The starting design is a 117-residue nanobody modelled against a spore coat protein from Xanthomonadales, where it lies across several strands and a neighbouring loop. All structures and outcomes described here are computed predictions, plausible but never checked by measurement.

Target sequence: MFQKKVALAVALMSLSGFAMGAPGATASSSFQVKLTISKACSVSTSGLLDLGTVSADSTNDVTQNASNINVKCSKTTAYKIGLKPGSNSANGTGTMAGSSGNTDTVSYALYQDAANSSPWGNTAGTNTKDAVGNGTTQNYTVYGKVLGTSLNVTPDVYTDTVAVTVTY

Starting nanobody: QLQLVESGGGLVQAGGSLRLSCTASGSAHLMGWFRQGPGKEREFVASIDLTDGSTYYVDSVKGRFTISRDNAKNTLYLQMNSLKSEDTAVYYCAAGRDDDTGAYDHWGKGTRVTVSS

The two are predicted to dock like this:
């Protein structure tokens, strides 16, 4: 109990007197300064994917691309880019509609690559584009295709709106 | 035409360690590891930016996994320590060659890691 403590304290007190205590006695403590920075991503689009003008009697596939997707994610932030046509399709395909009163549509497909070999859709882990942020704007190219067999439609301007989603 | 070949997967008990390797047939500016667990979406694990050596990790593996590269051998490593059952997955090596993006455009076939409890 207290017996060991009393013996040690008595020995120390009789030695130390008041001759100048050793210099360098210090007491210390510390506190933290804290800042939390959370992940952040933003996405924007610039312009459109313009497949151009083709004659209704053409039978050639139409392919075009646009570098129209800009993503900025914080450093080290893994993210996925998904594309969702107006049909809410998750597989990278959609339909373009003409003006009011035109019931024809033009089907199209979106791809991650110039060879049109990797569909660009909205199914995570399957057809989204996986990437990592570096704190700067990263620019992505969308590749679009319409089959030449789909071009025999009412002459019109055909459009669809594609939603771009960044998941992080 | 960039080929990525993973190896080093296997069965390990919880708390154990494994090292995965990925040999690349050419150069890339970005290399990384993804995994897909049973019934789950493929998810990011770790990557290294080969232009400056910066490494990135998903929060669930920070402090347990270490990504590294042997440039002379064109080989990417993932050292996995303190393994947990939730680390059970097929692990894929991935690479990005377009240095204007952060995209992973090349993928290996994967190596299976099973962590038993």

Residues are numbered sequentially along each chain, with no antibody scheme. The binder's third hypervariable loop, CDR3, runs alongside a target strand, with main-chain hydrogen bonds from binder G102 to target V132 and from binder Y104 to target D130. The Y104 residue also rests against target D130, A131 and V132. Nearby, binder T101 and G102 meet target Y140, and binder A103 meets target K129.

The framework supplies the rest. Binder R42 forms a salt bridge with target D130, which binder F34 and W107 also touch. Binder E41 and R42 reach the target loop at A124 and G125, binder F44 sits on target A78, and binder Y56 leans on target T76 and V132. Each mutant below is an edit to the binder, made on and compared with the baseline, meaning the best design so far.

Carrying D100->H, the nanobody is predicted to bind about as well as the baseline. The aspartate only grazes target Q138 and N139, and the histidine does the same. Trading a negative charge for a polar ring creates no new contact at this edge of the interface, and the edit is not kept.

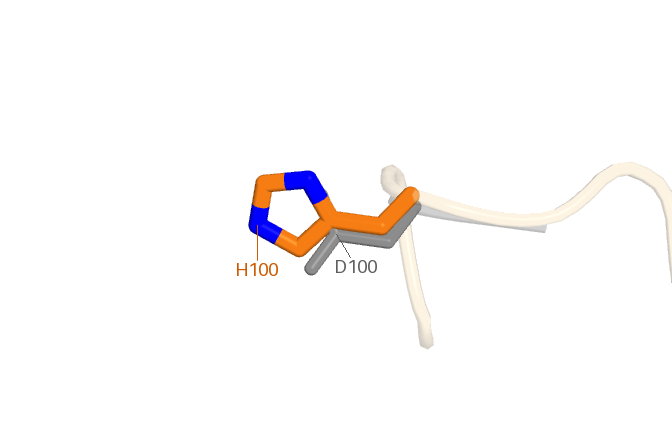
D100->H is shown with the old side chain in gray and the new in orange; target residues, blue in these close-ups, are too distant to be drawn here. The close-ups each come from a single predicted structure, whose polar contacts are dashed; a bond that most other predictions lack is treated as absent in the text.

The H29->Y variant is expected to bind the target far worse. Binder H29 has no consistent target contact, yet with tyrosine there the nanobody cannot be placed reliably on the target. The contacts do not explain this loss. H29 stays.

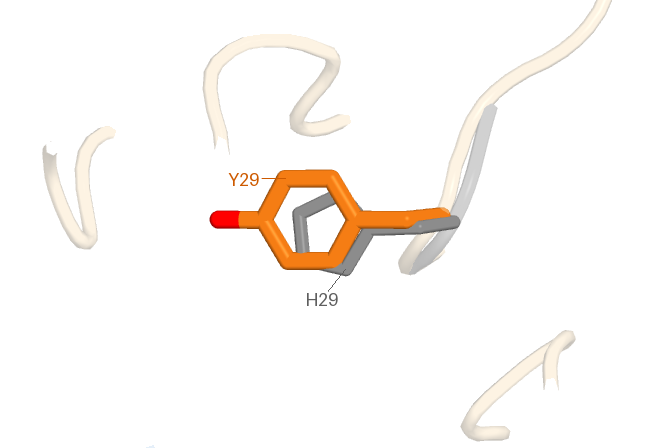
H29->Y is laid onto the earlier design's pose, with no target residue near enough to draw.

If we introduce Y104->F, the prediction is tighter binding. The edit removes only the ring's hydroxyl. Phenylalanine keeps the main-chain hydrogen bond to target D130 and still lies against target A131 and V132, though it no longer presses on D130. Elsewhere, binder F44 gains a contact with target V132. Alanine and valine side chains offer a hydroxyl no partner, so a purely nonpolar ring probably suits this patch better. This mutant becomes the baseline.

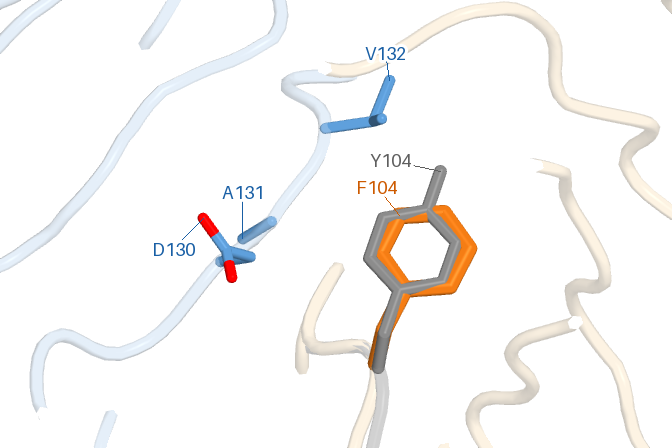
Y104->F is shown beside target D130, A131 and V132.

With F104->W, the nanobody is modelled as a far weaker binder than the baseline. Phenylalanine fits over target A131 and V132 while its backbone pairs with target D130, but tryptophan yields no trustworthy bound arrangement. The double ring may be too large to sit there without pulling the backbones apart. F104 is retained.

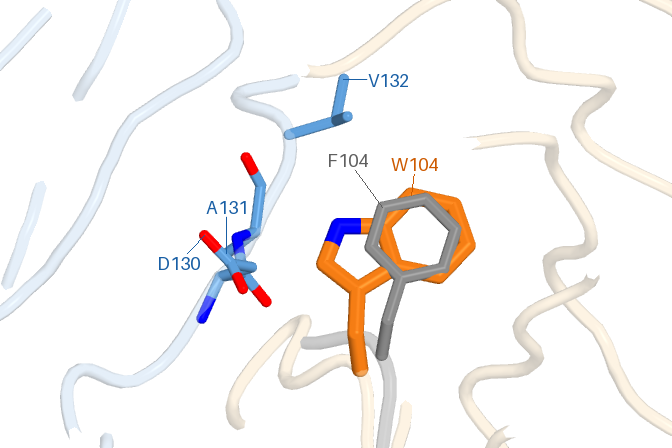
F104->W is shown with target D130, A131 and V132.

The D100->N variant binds the target better, according to the prediction. Asparagine has nearly the shape of aspartate without the charge, and it brushes target Q138 and N139 just as lightly, so the contacts do not account for the gain. Nor is losing the charge a sufficient explanation, since histidine made little difference. The edit joins F104 in the baseline.

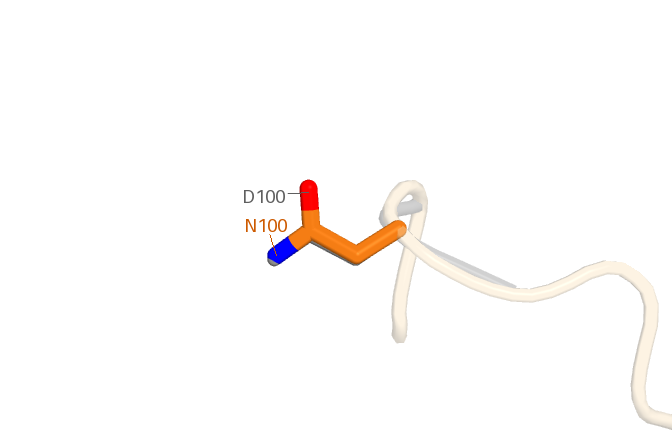
D100->N is shown with no target residue close enough to appear.

If we introduce G102->R, we can expect looser binding. Glycine's backbone hydrogen-bonds to both target V132 and target Y140. Arginine keeps the pairing with V132, adds a bond to that residue's backbone and reaches target N134 and Q138, but the bond to Y140 disappears. Making room for a side chain probably costs more than the new contacts repay. The baseline keeps its glycine.

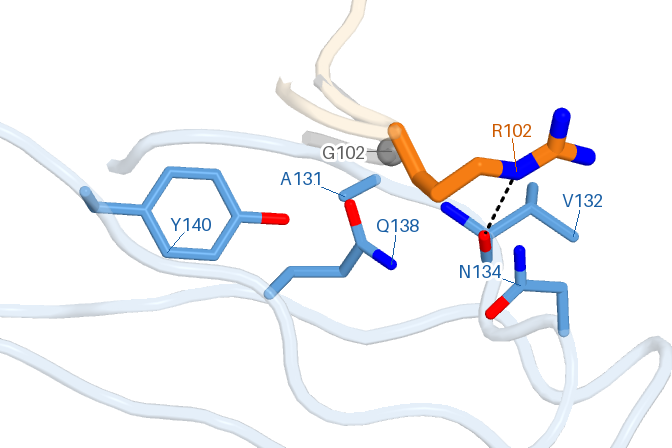
G102->R is shown among target A131, V132, N134, Q138 and Y140.

Carrying A103->L, the binder is predicted to be much weaker than the baseline. Alanine nestles against target K129 and Y140, whereas the leucine mutant finds no convincing position on the target. Binder residue 103 lies between the residues that pair with the target strand, so extra bulk here could prise that pairing open. The edit is dropped.

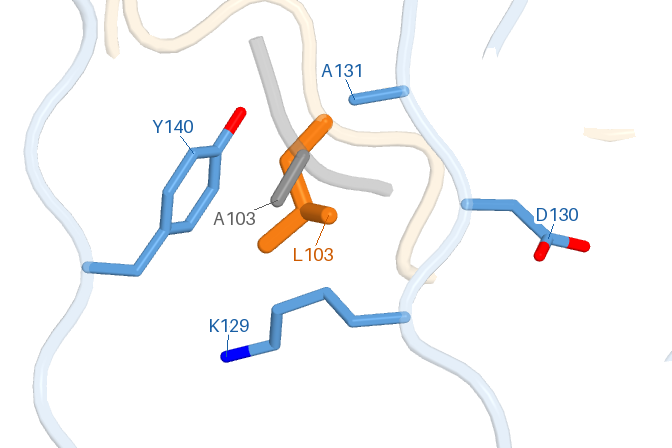
A103->L is shown with target K129, D130, A131 and Y140.

The D105->W variant is computed to bind far worse. In the baseline, binder D105 forms a salt bridge with target K129, and with tryptophan the binding geometry becomes uncertain. The edit both removes the lysine's negative partner and adds a large ring, and either could be responsible. D105 remains.

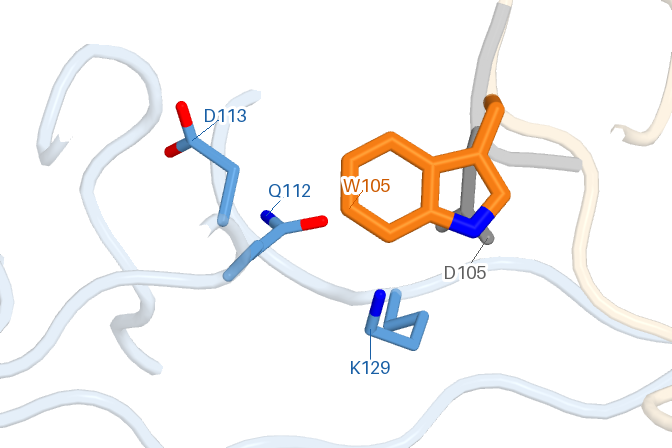
D105->W is shown near target Q112, D113 and K129.

Introducing G102->I gives much looser predicted binding. Glycine's backbone bonds to target V132 and Y140 give way to a complex that cannot be modelled with confidence. Isoleucine branches right beside the backbone, which may make it harder to accommodate than the long but flexible arginine. Both results suggest that this position has little room for a side chain, and the baseline is unchanged.

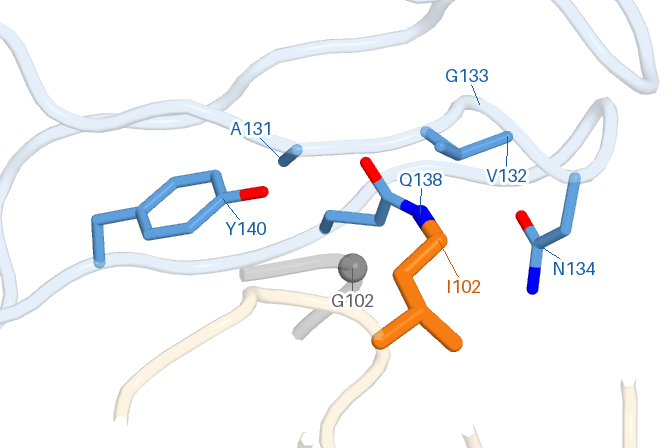
G102->I is shown among target A131, V132, G133, N134, Q138 and Y140.

With F104->R, the nanobody is expected to be a far weaker binder than the baseline. The ring that covered target A131 and V132 becomes a flexible, charged chain, and no dependable pose emerges. Target D130 might look like a partner for arginine, but this position hydrogen-bonds to its backbone, and the side chain appears to need a nonpolar fit. The edit is set aside.

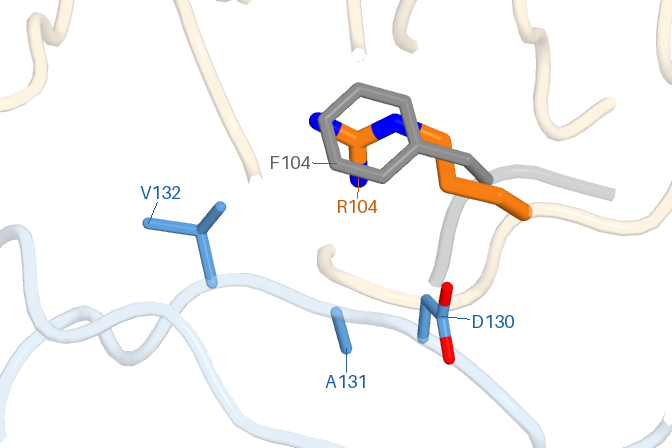
F104->R is shown beside target D130, A131 and V132.

The Y56->L variant is predicted to bind the target better. In the current baseline, this tyrosine on the binder's framework face touches only target T76. Leucine keeps that contact and also engages target A78 and V132. These small side chains present a surface rich in methyl groups, which a compact, branched residue probably matches better than a long, flat ring. L56 is carried forward with N100 and F104.

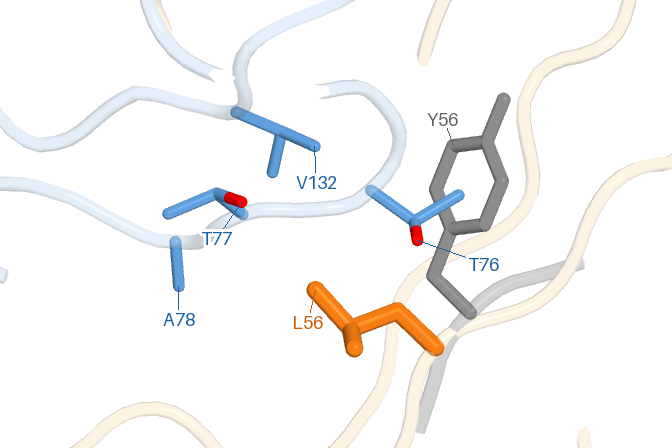
Y56->L is shown against target T76, T77, A78 and V132.

If we introduce F104->Y, restoring the starting residue, the modelled binding is much looser. The main-chain bond to target D130 survives, but where phenylalanine now lies against target D130, A131 and V132, tyrosine rests on V132 alone. The framework also loses contacts: binder E41 with target A124, binder R42 with target G125, and binder F44 with target A78. Accommodating the hydroxyl seems to shift the whole nanobody. The penalty is larger than the earlier gain from the opposite edit, a sign that an edit's effect depends on the surrounding sequence. F104 stays.

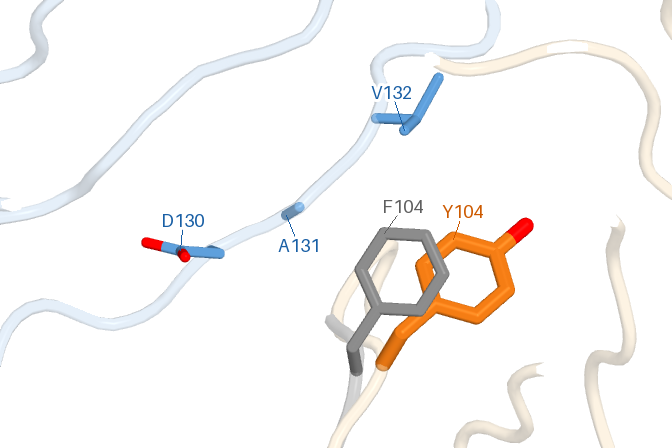
F104->Y is shown with target D130, A131 and V132.

Carrying T101->M, the binder is computed to be far weaker than the baseline. Threonine sits against target Y140, while methionine leaves the nanobody without a well-defined placement. A short side chain that branches near the backbone may help hold the loop's shape in a way that a long, flexible one cannot. The edit is not taken up.

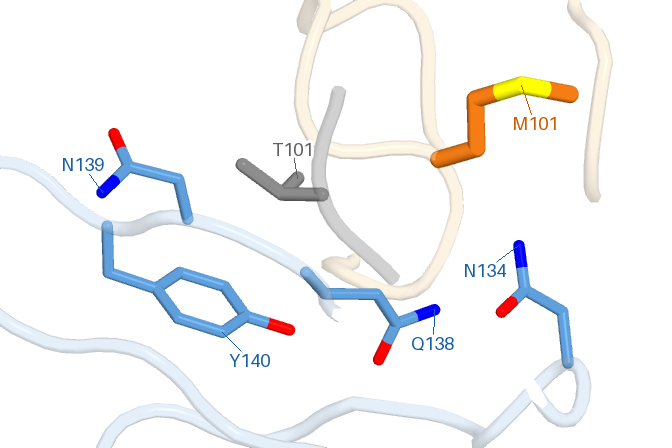
T101->M is shown near target N134, Q138, N139 and Y140.

The T101->L variant is also predicted to bind far worse. Leucine could in principle lie well against the ring of target Y140, but no reliable complex replaces the one that threonine supports. Like methionine, it is larger than threonine and lacks a hydroxyl, so size or polarity may matter more here than added hydrophobic surface. T101 is retained.

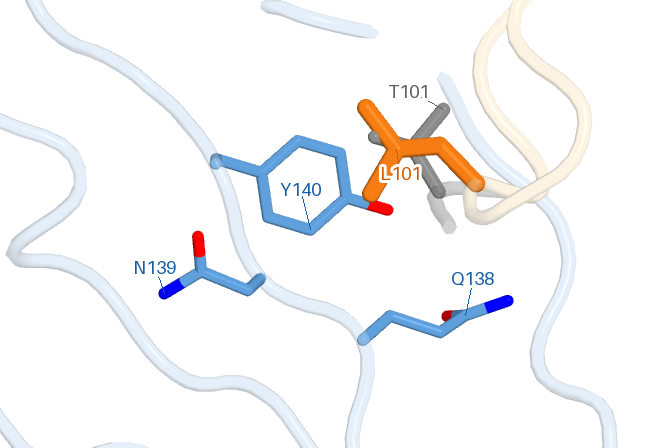
T101->L is shown with target Q138, N139 and Y140.

If we introduce F104->R on the baseline that now includes L56, we can expect much looser binding. Phenylalanine's fit against target D130, A131 and V132 again gives way to an unresolved pose. The improved framework contact does not rescue arginine, which supports the inference that this site prefers an uncharged ring. The baseline stands.

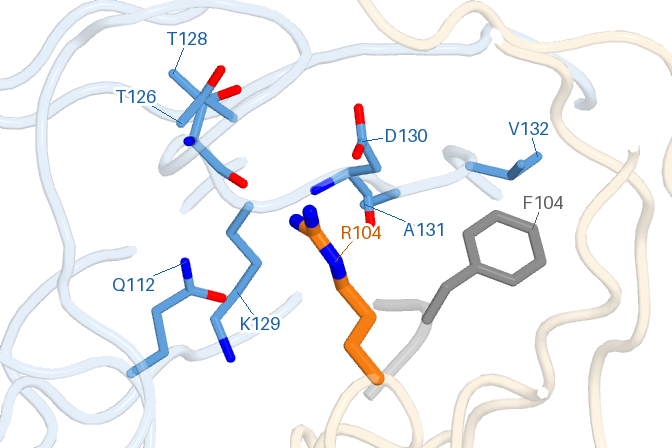
F104->R is laid onto the earlier design's pose, among target Q112, T126, T128, K129, D130, A131 and V132.

The best design in the series carries Y56->L + D100->N + Y104->F. It is predicted to bind far better than the start, and its interface is modelled with confidence. In this complex, binder N100 makes a main-chain hydrogen bond with target N139, and binder L30 joins the contacts around target V132.

Final nanobody: QLQLVESGGGLVQAGGSLRLSCTASGSAHLMGWFRQGPGKEREFVASIDLTDGSTLYVDSVKGRFTISRDNAKNTLYLQMNSLKSEDTAVYYCAAGRDDNTGAFDHWGKGTRVTVSS

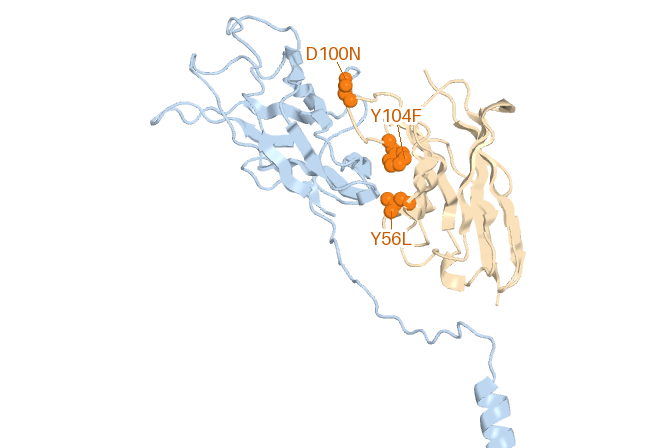
The whole final complex is shown with the target in pale blue, the binder in pale orange and the side chains that differ from the start as orange spheres.

Against this target, the predictions favor a binder that pairs its CDR3 backbone with the target strand from D130 to V132 and covers the adjacent nonpolar surface with closely fitting side chains. That means phenylalanine at binder position 104, over target A131 and V132, and leucine at binder position 56, over target T76, A78 and V132. The middle of the binder's loop does best staying small, with T101, G102 and A103 preceded by asparagine at 100. The favored design also keeps complementary charges, with binder D105 facing target K129 and binder R42 facing target D130, although no mutant tests R42.

The predictions disfavor larger side chains at binder positions 101 to 103, a hydroxyl, double ring or positive charge at 104, and tryptophan in place of the acid at 105. They also disfavor tyrosine at binder position 29, so a residue without a lasting target contact should not be assumed free to change.